# Substitutions in a minibinder against a MobA-like NTP transferase domain

The target is a MobA-like NTP transferase domain-containing protein from Gammaproteobacteria.

Target sequence: MTNKLSKPIIHACVLAAGQSSRFGKTKLTQIFRGLPMVQHALLAAQGACKNRVSLIVGHNADAVIEASGGLADSLILNSNFKNGLGSSIATAVNSTQQIADAVLIILGDQPLVSSQQLKMLIKTWSGSSNEIIASSYSGTEGPPILFPKDSYPSLINLKGELGAKKVMNNIQFSVKKIQLPSAGFDIDTQEDFNNLN

Starting binder sequence: MPSAEPNFTPSRFFAELEGELYGEFYVYEDDDEIHVELVKKFRLDDDDSDDLSDEELEELIEKARKRIRRLFKKYLKARRRRRRRR

Co-folded model of the target and the binder:
């Protein structure tokens, strides 16, 4: 792993640009188990990709930036956040593709995902430029997702909520799946928040 | 160029200029000044018409620069506050 195969550079992108319409207010700034929700994701990202963490903001960017507590190494604005998760993935990849062999996509509203679980995704990755590592939960695949360099052209113009699944279904890419039930506990409503806090 | 500096993680802003016209900006601090440099413009729709005068476009770009500068200042302040607590 150390000759030509020196350790690949993985950059973590915490997506925090989306609207929280069903929650009724900006959920990522709410205190969850002692910290703003977005800080849980940022701390997990720092544990797995120390000093290579970007925060992607859009909706209520001022409030999300304040709640982040300075835990991101770079800030990326996506004014196109209304076009869903795909636009935020595209923004993240556009901003980091020149400095990373793979991009680890993490949602800011999955506060139960730990740094050890993110390290497990990274460890599962063979280092192949066409291998995607996806989290599997609740009968589906989703973030956290590790996207290698060969997938970047398919990601840089991504739009909508389902675009990433089309990339993962493309036969060009090898997709490994890791069972990650803790990622299936998205906080979408005030009731979800109360039940998990 | 940001991609040629191995240990640098640049901040990038993809900001609306008008409607479906967007700008990509590179943002950094140098000599206690915040620099906001337009990298390129792009549209998200199929409308390739250029309806804006150079003056109108420059006004939209400067409006975006001001928003970006304000957001980046807030980000830098949060990072400085965190480092002082250590």
């Amino acid at each position: 792993m150390t000759n030509k195969l020196s350790k690949p550079i993985i950059h973590a992108c915490v997506l925090a640009a989306g609207q929280s319409s069903r929650f009724g207010k900006t959920k990522l700034t709410q205190i969850f188990r002692g910290l703003p929700m977005v800080q849980h994701a940022l701390l997990a990202a720092q544990g797995a990709c120390k000093n290579r963490v970007s925060l992607i903001v859009g909706h209520n960017a001022d409030a999300v930036i304040e709640a982040s507590g300075g835990l991101a190494d770079s800030l990326i604005l996506n004014s196109n956040f209304k076009n869903g998760l795909g636009s935020s993935i595209a923004t993240a990849v556009n901003s980091t593709q020149q400095i990373a062999d793979a991009v680890l996509i993490i949602l800011g509203d999955q506060p139960l995902v730990s740094s050890q679980q993110l390290k497990m995704l990274i460890k599962t990755w063979s280092g192949s430029s066409n291998e995607i590592i996806a989290s599997s939960y609740s009968g589906t695949e989703g973030p956290p997702i590790l996207f290698p360099k060969d997938s970047y052209p398919s990601l840089i113009n991504l739009k909508g909520e389902l675009g990433a699944k089309k990339v993962m279904n493309n036969i060009q890419f090898s997709v490994k799946k890791i069972q990650l039930p803790s990622a299936g506990f998205d906080i979408d409503t005030q009731e979800d928040f109360n039940n998990l806090n | 160029m940001p991609s040629a500096e191995p240990n640098f993680t640049p901040s990038r802003f993809f900001a609306e200029l008008e409607g479906e016209l967007y700008g990509e900006f590179y943002v950094y601090e140098d000599d206690d000044e915040i620099h906001v440099e337009l990298v390129k413009k792009f549209r998200l729709d199929d409308d390739d018409s250029d309806d804006l005068s150079d003056e109108e476009l420059e006004e939209l770009i400067e409006k975006a620069r001001k928003r970006i500068r304000r957001l980046f200042k807030k980000y830098l302040k949060a990072r400085r506050r965190r480092r002082r607590r250590r």

All structures here are predicted, and each change in binding reflects a model's assessment of the variant's interface rather than a measurement.

## Step 1: Phe14 to Glu and Arg82 to Tyr

Changing binder Phe14 to Glu and Arg82 to Tyr is expected to enhance affinity. Phe14, in the binder's first strand, lies against target Thr91 and Asn94. Glutamate keeps its backbone hydrogen bonds to target Leu77 and Ser79 and adds one to Thr91, whose hydroxyl suits a carboxylate. In the binder's helix, Tyr82 covers target Gly70 and Leu71 much as arginine did. Neither substitution is tested alone, so the gain belongs to the pair. This variant becomes the template, the best design so far, on which the next step is made and judged.

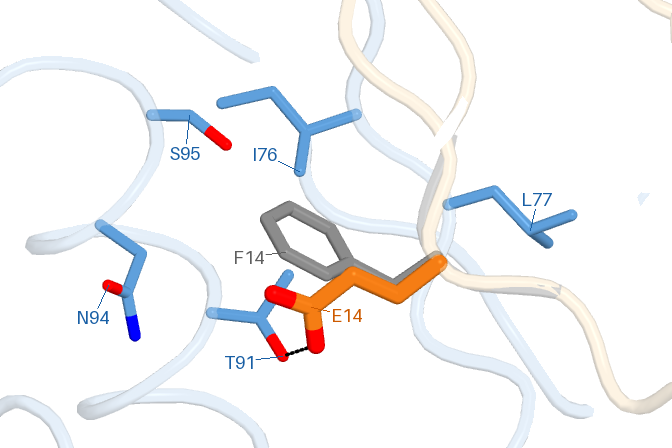
Binder Phe14 to Glu near target Leu77, Thr91 and Asn94, with the old side chain gray, the new one orange and target residues blue. The close-ups each come from a single predicted structure, whose polar contacts are dashed; the discussion ignores those that don't recur across predictions.

## Step 2: Asn7 to Tyr, Glu14 to Asn, Leu44 to Tyr and Tyr82 to Trp

With Asn7 to Tyr, Glu14 to Asn, Leu44 to Tyr and Tyr82 to Trp, the binder is predicted to bind far more weakly. It settles into a different position, where Asn14 touches target Leu77 but lacks glutamate's hydrogen bonds. In the binder's loops, Tyr44 gives up leucine's contact with target Asn80, and residue 7 remains peripheral. Trp82 keeps target Leu71 but exchanges Gly70 for Gln46. The lost strand pairing at residue 14 is a plausible cause, although no single substitution can be blamed. The template is unchanged.

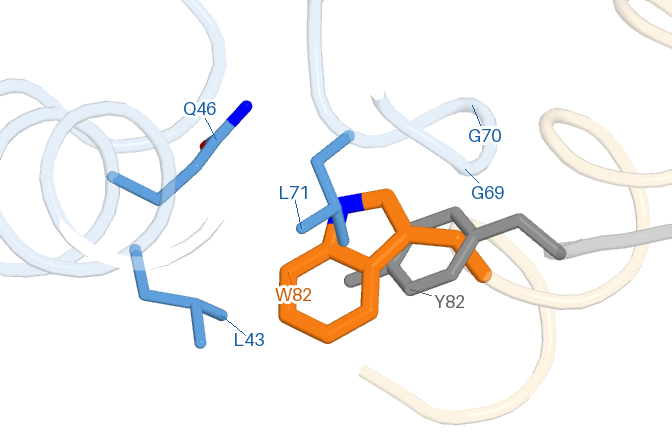
Binder Tyr82 to Trp, shown with target Gln46, Gly70 and Leu71.

## Step 3: Leu71 to Tyr

Computed binding goes down sharply when binder Leu71 is changed to Tyr. The leucine projects from the helix onto target Ala61, Asp62 and Ile65. The variant cannot be placed reliably on the target, so its contacts are unknown. One inference is that this site accommodates an aliphatic side chain more readily than a longer, rigid ring. Leucine is retained.

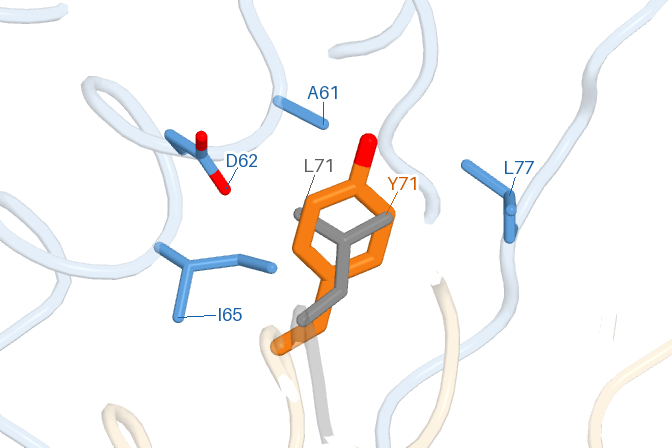
Binder Leu71 to Tyr, shown with target Ala61, Asp62, Ile65 and Leu77.

## Step 4: Lys74 to Ile

Replacing Lys74 with Ile in the binder's helix is expected to enhance affinity. Lysine rests against target Asp62 and Ile65 without forming a salt bridge. Isoleucine keeps these contacts and extends to Glu66, while binder Thr9 gains contact with target His11. Despite its acidic neighbours, the position appears to benefit more from nonpolar packing than from positive charge. Ile74 enters the template.

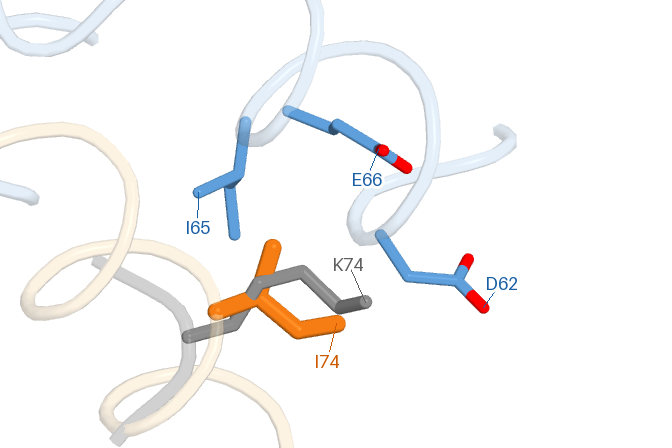
Binder Lys74 to Ile beside target Asp62, Ile65 and Glu66.

## Step 5: Glu14 to Tyr

The Glu14 to Tyr variant is predicted to bind more weakly. Tyrosine preserves the backbone pairing, lies against target Ile76, Thr91 and Ser95, and hydrogen-bonds to Ser95. However, the hydrogen bond to Thr91 disappears, and binder Tyr75 and Arg79 lose polar interactions with target Ala72 and Asp73. The ring's added contact apparently fails to offset these losses in this arrangement, and the template keeps Glu14.

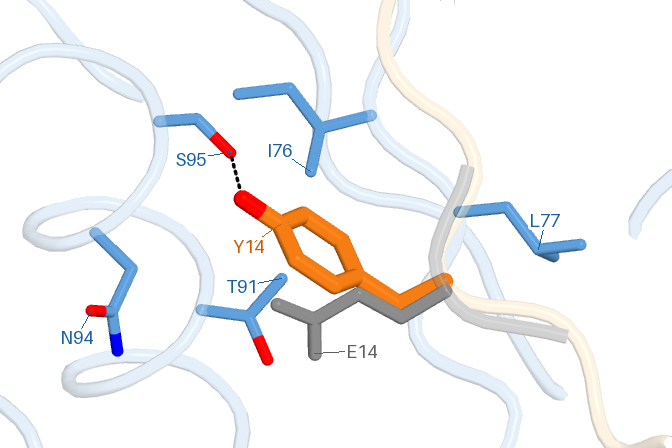
Binder Glu14 to Tyr among target Ile76, Thr91 and Ser95.

## Step 6: Tyr22 to Trp

Tyr22 to Trp, in the binder's second strand, is expected to reduce affinity. Tyrosine touches target Ser79, and the larger indole also reaches Asn80. Meanwhile, binder Leu44 loses its contact with Asn80, and Glu14 its hydrogen bond to target Thr91. Tryptophan may therefore disturb its neighbours more than it adds to the interface. It is not carried forward.

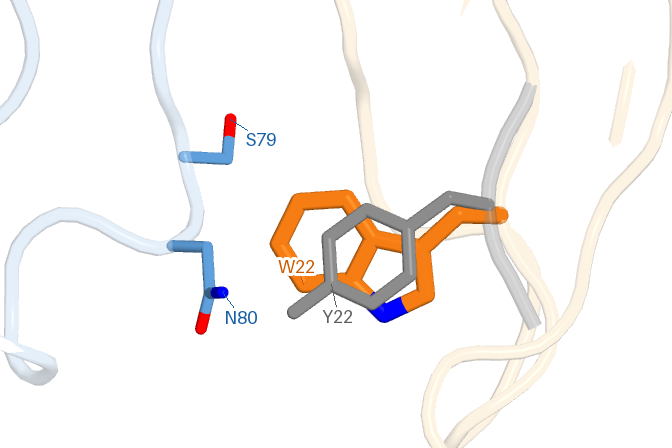
Binder Tyr22 to Trp next to target Ser79 and Asn80.

## Step 7: Glu14 to Met

When binder Glu14 is changed to Met, computed binding goes down. The backbone bonds to target Leu77 and Ser79 survive, but both the hydrogen bond and the packing with Thr91 are lost. Methionine has a similar reach to glutamate without its carboxylate, suggesting that the polar interaction matters while the strand sits here. Glu14 stays.

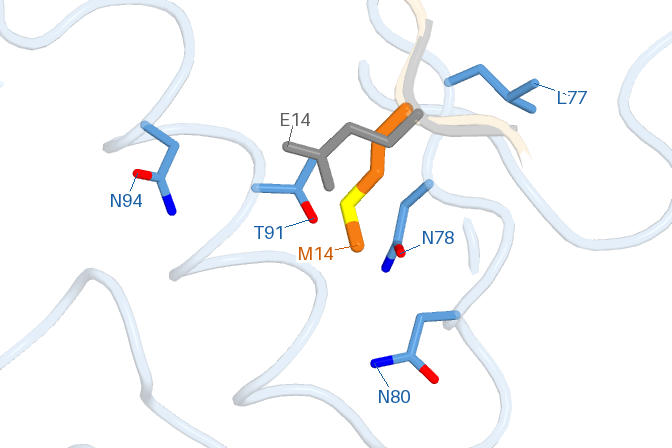
Binder Glu14 to Met, shown with target Leu77, Thr91 and Asn94.

## Step 8: Ser11 to Glu, Arg12 to Tyr, Phe13 to Lys and Glu14 to Lys

Together, Ser11 to Glu, Arg12 to Tyr, Phe13 to Lys and Glu14 to Lys are expected to reduce affinity. In the template, this stretch of the binder's first strand pairs with target Leu75, Leu77 and Ser79. Glu11 now hydrogen-bonds to target Ser74, and Lys13 to the Leu75 backbone, but phenylalanine's nonpolar cover of Leu75 and Leu77 is gone. Tyr12 has no persistent partner, and Lys14 only grazes the target. The breakdown of strand pairing probably explains the decline, and all four substitutions are discarded.

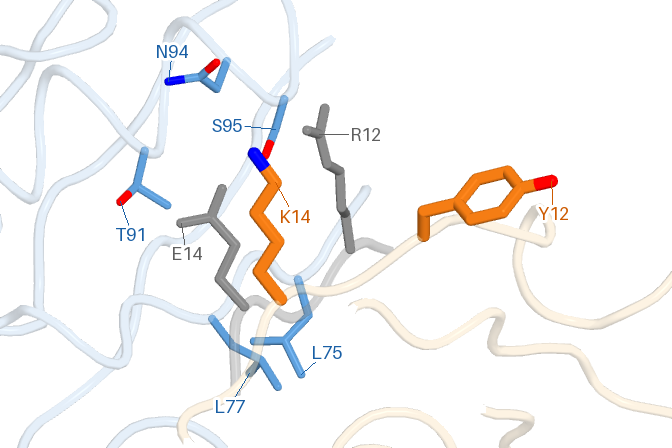
Binder Glu14 to Lys and Arg12 to Tyr, shown with target Leu75, Leu77, Thr91 and Ser95.

## Step 9: Ala15 to Val

With Ala15 changed to Val, the binder is predicted to bind more tightly. Both residues make only marginal contact with target Leu77 and Ser79, so direct packing explains little. Nearby, binder Arg12 gains contact with target Asn94 and a hydrogen bond to Ser95. Valine's branched side chain favours strand conformations and may steady the pairing segment. Val15 joins the template.

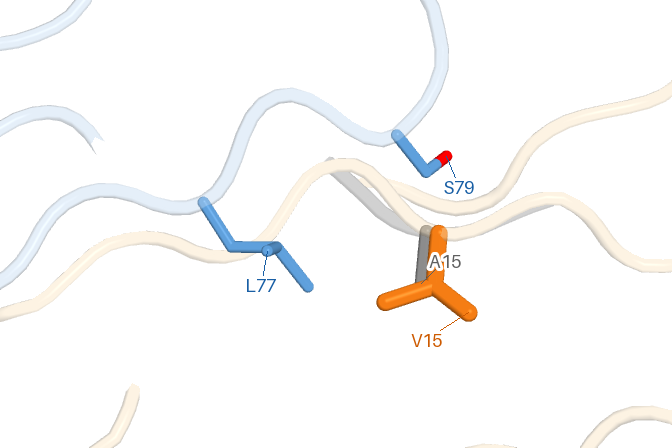
Binder Ala15 to Val near target Leu77 and Ser79.

## Step 10: Ser53 to Thr

Ser53 to Thr leaves computed binding essentially unchanged. This binder loop position makes no lasting contact with the target in either form, consistent with an added methyl group having little effect. The template retains serine.

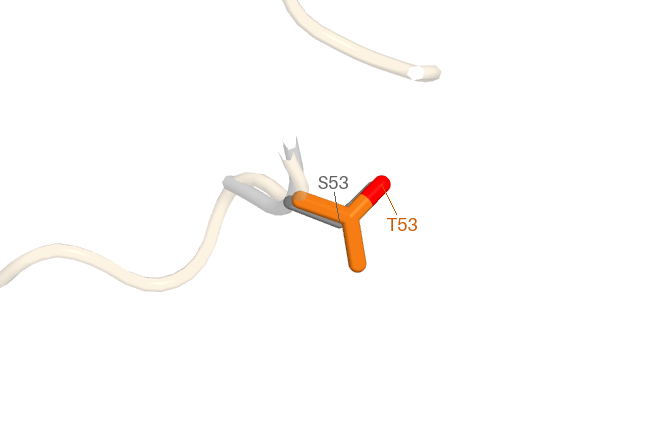
Binder Ser53 to Thr, with no target residue close enough to be drawn.

## Step 11: Glu14 to Tyr

On the template containing Val15, Glu14 to Tyr is again expected to reduce affinity. The ring meets target Ile76 and Thr91 and the backbone pairing holds, but the hydrogen bond to Thr91 is lost. Binder Arg12 also releases target Asn94 and Ser95, the interactions gained in step 9. With the strand in this position, glutamate still seems the better fit, and it remains.

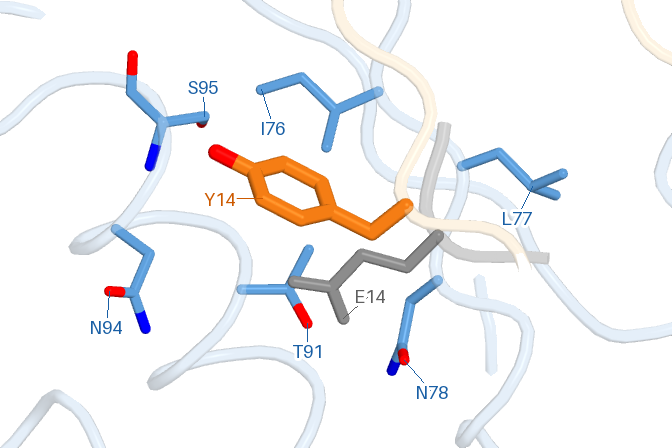
Binder Glu14 to Tyr, shown with target Ile76, Thr91, Asn94 and Ser95.

## Step 12: Ser11 to Val, Glu14 to Tyr, Glu37 to Asp and Arg86 to Gln

Computed binding goes up when Ser11 to Val, Glu14 to Tyr, Glu37 to Asp and Arg86 to Gln are combined. The binder's first strand slides along the target by two residues, changing its register. Tyr14 now pairs through its backbone with target Leu75 and Leu77, formerly the partners of Arg12, and its ring lies against Ile76 and Ser95. Binder Arg12 pairs instead with target Asp73 and Leu75 and hydrogen-bonds to Ser74.

Val11 lacks serine's hydrogen bond to the target Leu75 backbone and only brushes the surface. Binder Asp37, in the third strand, and Gln86, at the chain's end, stay clear of the interface. Losing the serine bond may permit the slide, but no variant isolates that effect. Tyrosine alone lowers computed binding, so its value here appears to depend on its new surroundings. All four substitutions enter the template.

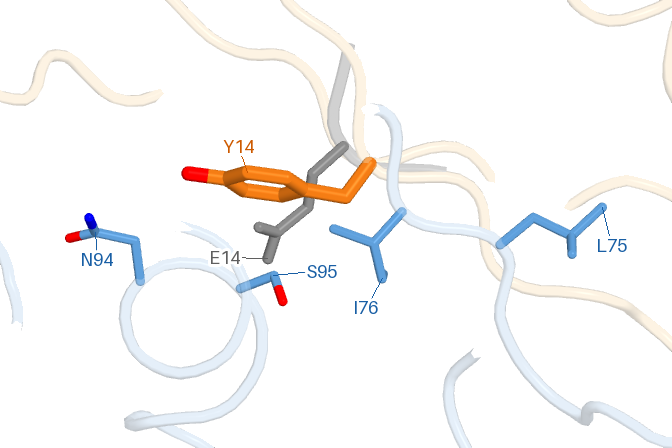
Binder Glu14 to Tyr near target Leu75, Ile76 and Ser95, with the old binder laid onto the new pose.

## Step 13: Tyr14 to Phe and Ala78 to Glu

The combination of Tyr14 to Phe and Ala78 to Glu is expected to reduce affinity greatly. Phe14 still meets target Ile76 and Ser95 and adds Asn94, but its backbone pairing is lost, as are the bonds from binder Arg12 to target Asp73 and Ser74. In the binder's helix, Ala78 sits against target Glu66 and Gly69, and glutamate there brings a negative charge close to Glu66. Repulsion and weakened pairing may both contribute, and their effects cannot be separated. Neither substitution is kept.

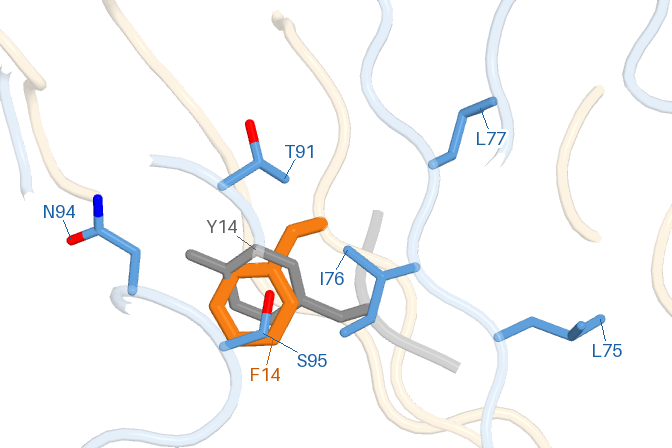
Binder Tyr14 to Phe, shown with target Ile76, Asn94 and Ser95.

## Step 14: Arg12 to Met

Binder Arg12 to Met gives a variant predicted to bind much more weakly. Arginine pairs with target Asp73 and Leu75 and also hydrogen-bonds to Ser74 and the Ser95 backbone. Methionine retains only the Leu75 pairing, and binder Tyr14 loses its own backbone bond to that residue. Arginine's long side chain, tipped with hydrogen-bond donors, probably anchors the strand in a way that a nonpolar one cannot. The template keeps Arg12.

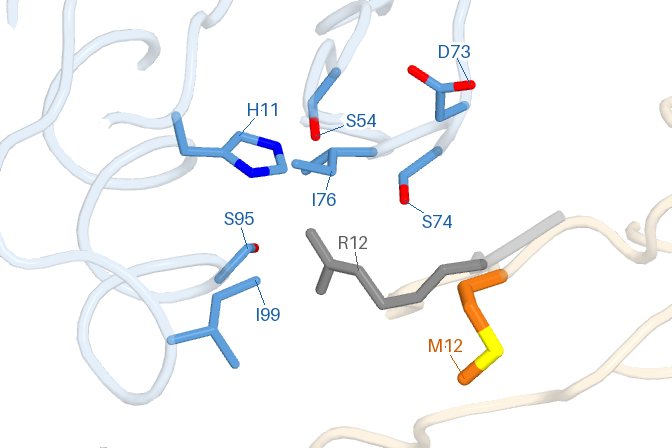
Binder Arg12 to Met among target Asp73, Ser74 and Ser95.

## Step 15: Glu16 to Gln and Leu71 to Trp

Computed binding goes down steeply with Glu16 to Gln and Leu71 to Trp. Gln16, in the binder's first strand, preserves the hydrogen bond to target Ser79. Trp71 keeps leucine's contacts with target Ile65 and Leu77, reaches Ala61 and hydrogen-bonds to Asp62. Elsewhere, binder Arg67 loses target Leu77, and Arg12 its pairing with Asp73. Given step 3, aromatic bulk at position 71 is the likelier cause, although Gln16 cannot be excluded. Both substitutions are dropped.

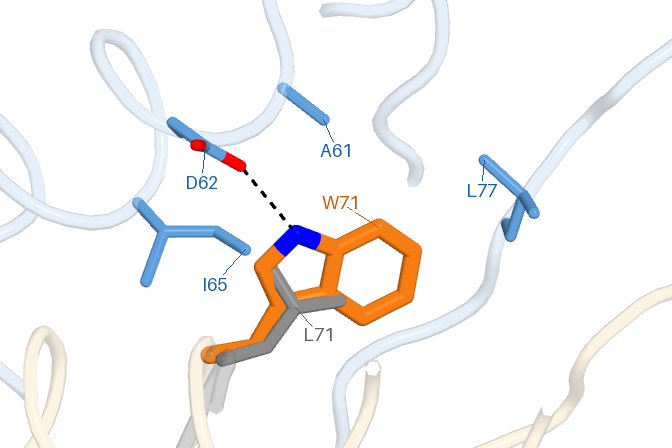
Binder Leu71 to Trp against target Ala61, Asp62, Ile65 and Leu77.

## The final design and what the target favours

The best design is the template from step 12. It has a confidently modelled interface and is predicted to bind far more tightly than the starting binder.

Final binder sequence: MPSAEPNFTPVRFYVELEGELYGEFYVYEDDDEIHVDLVKKFRLDDDDSDDLSDEELEELIEKARKRIRRLFKIYLKARRRYRRRQ

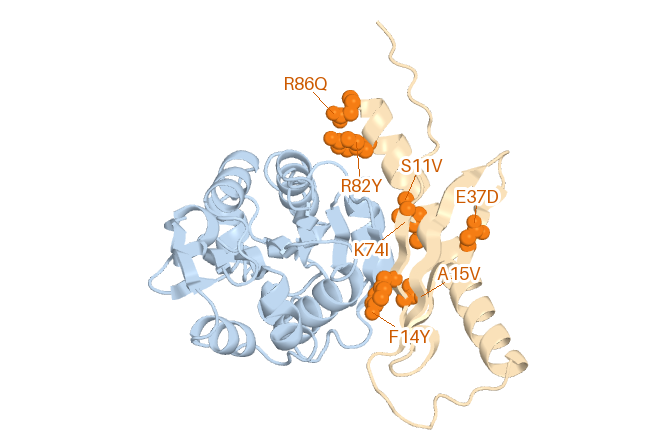
The final complex, with the target pale blue, the binder pale orange and the side chains that differ from the start as orange spheres.

The predictions favour a binder strand paired with target Asp73 to Leu77. Binder Arg12 supplies hydrogen bonds to target Ser74 and Ser95, Phe13 and Val15 cover target Leu75 and Leu77, and Glu16 bonds to Ser79. The preferred residue at binder position 14 depends on register: glutamate when it faces target Thr91, while the shifted strand accommodates tyrosine against Ile76 and Ser95.

Along the binder's helix, the predictions favour aliphatic Leu71 and Ile74 around target Ile65. The final model also has binder Arg70 in a salt bridge with target Asp62, a small Ala78 beside Glu66, and Tyr75 and Tyr82 over the target loop from Gly69 to Ala72. Computed binding argues against methionine at binder position 12, tryptophan at 22, large aromatics at 71 and, less certainly, an acid at 78. More generally, the predictions disfavour substitutions that add local contact at the expense of strand pairing or the hydrogen bonds around it.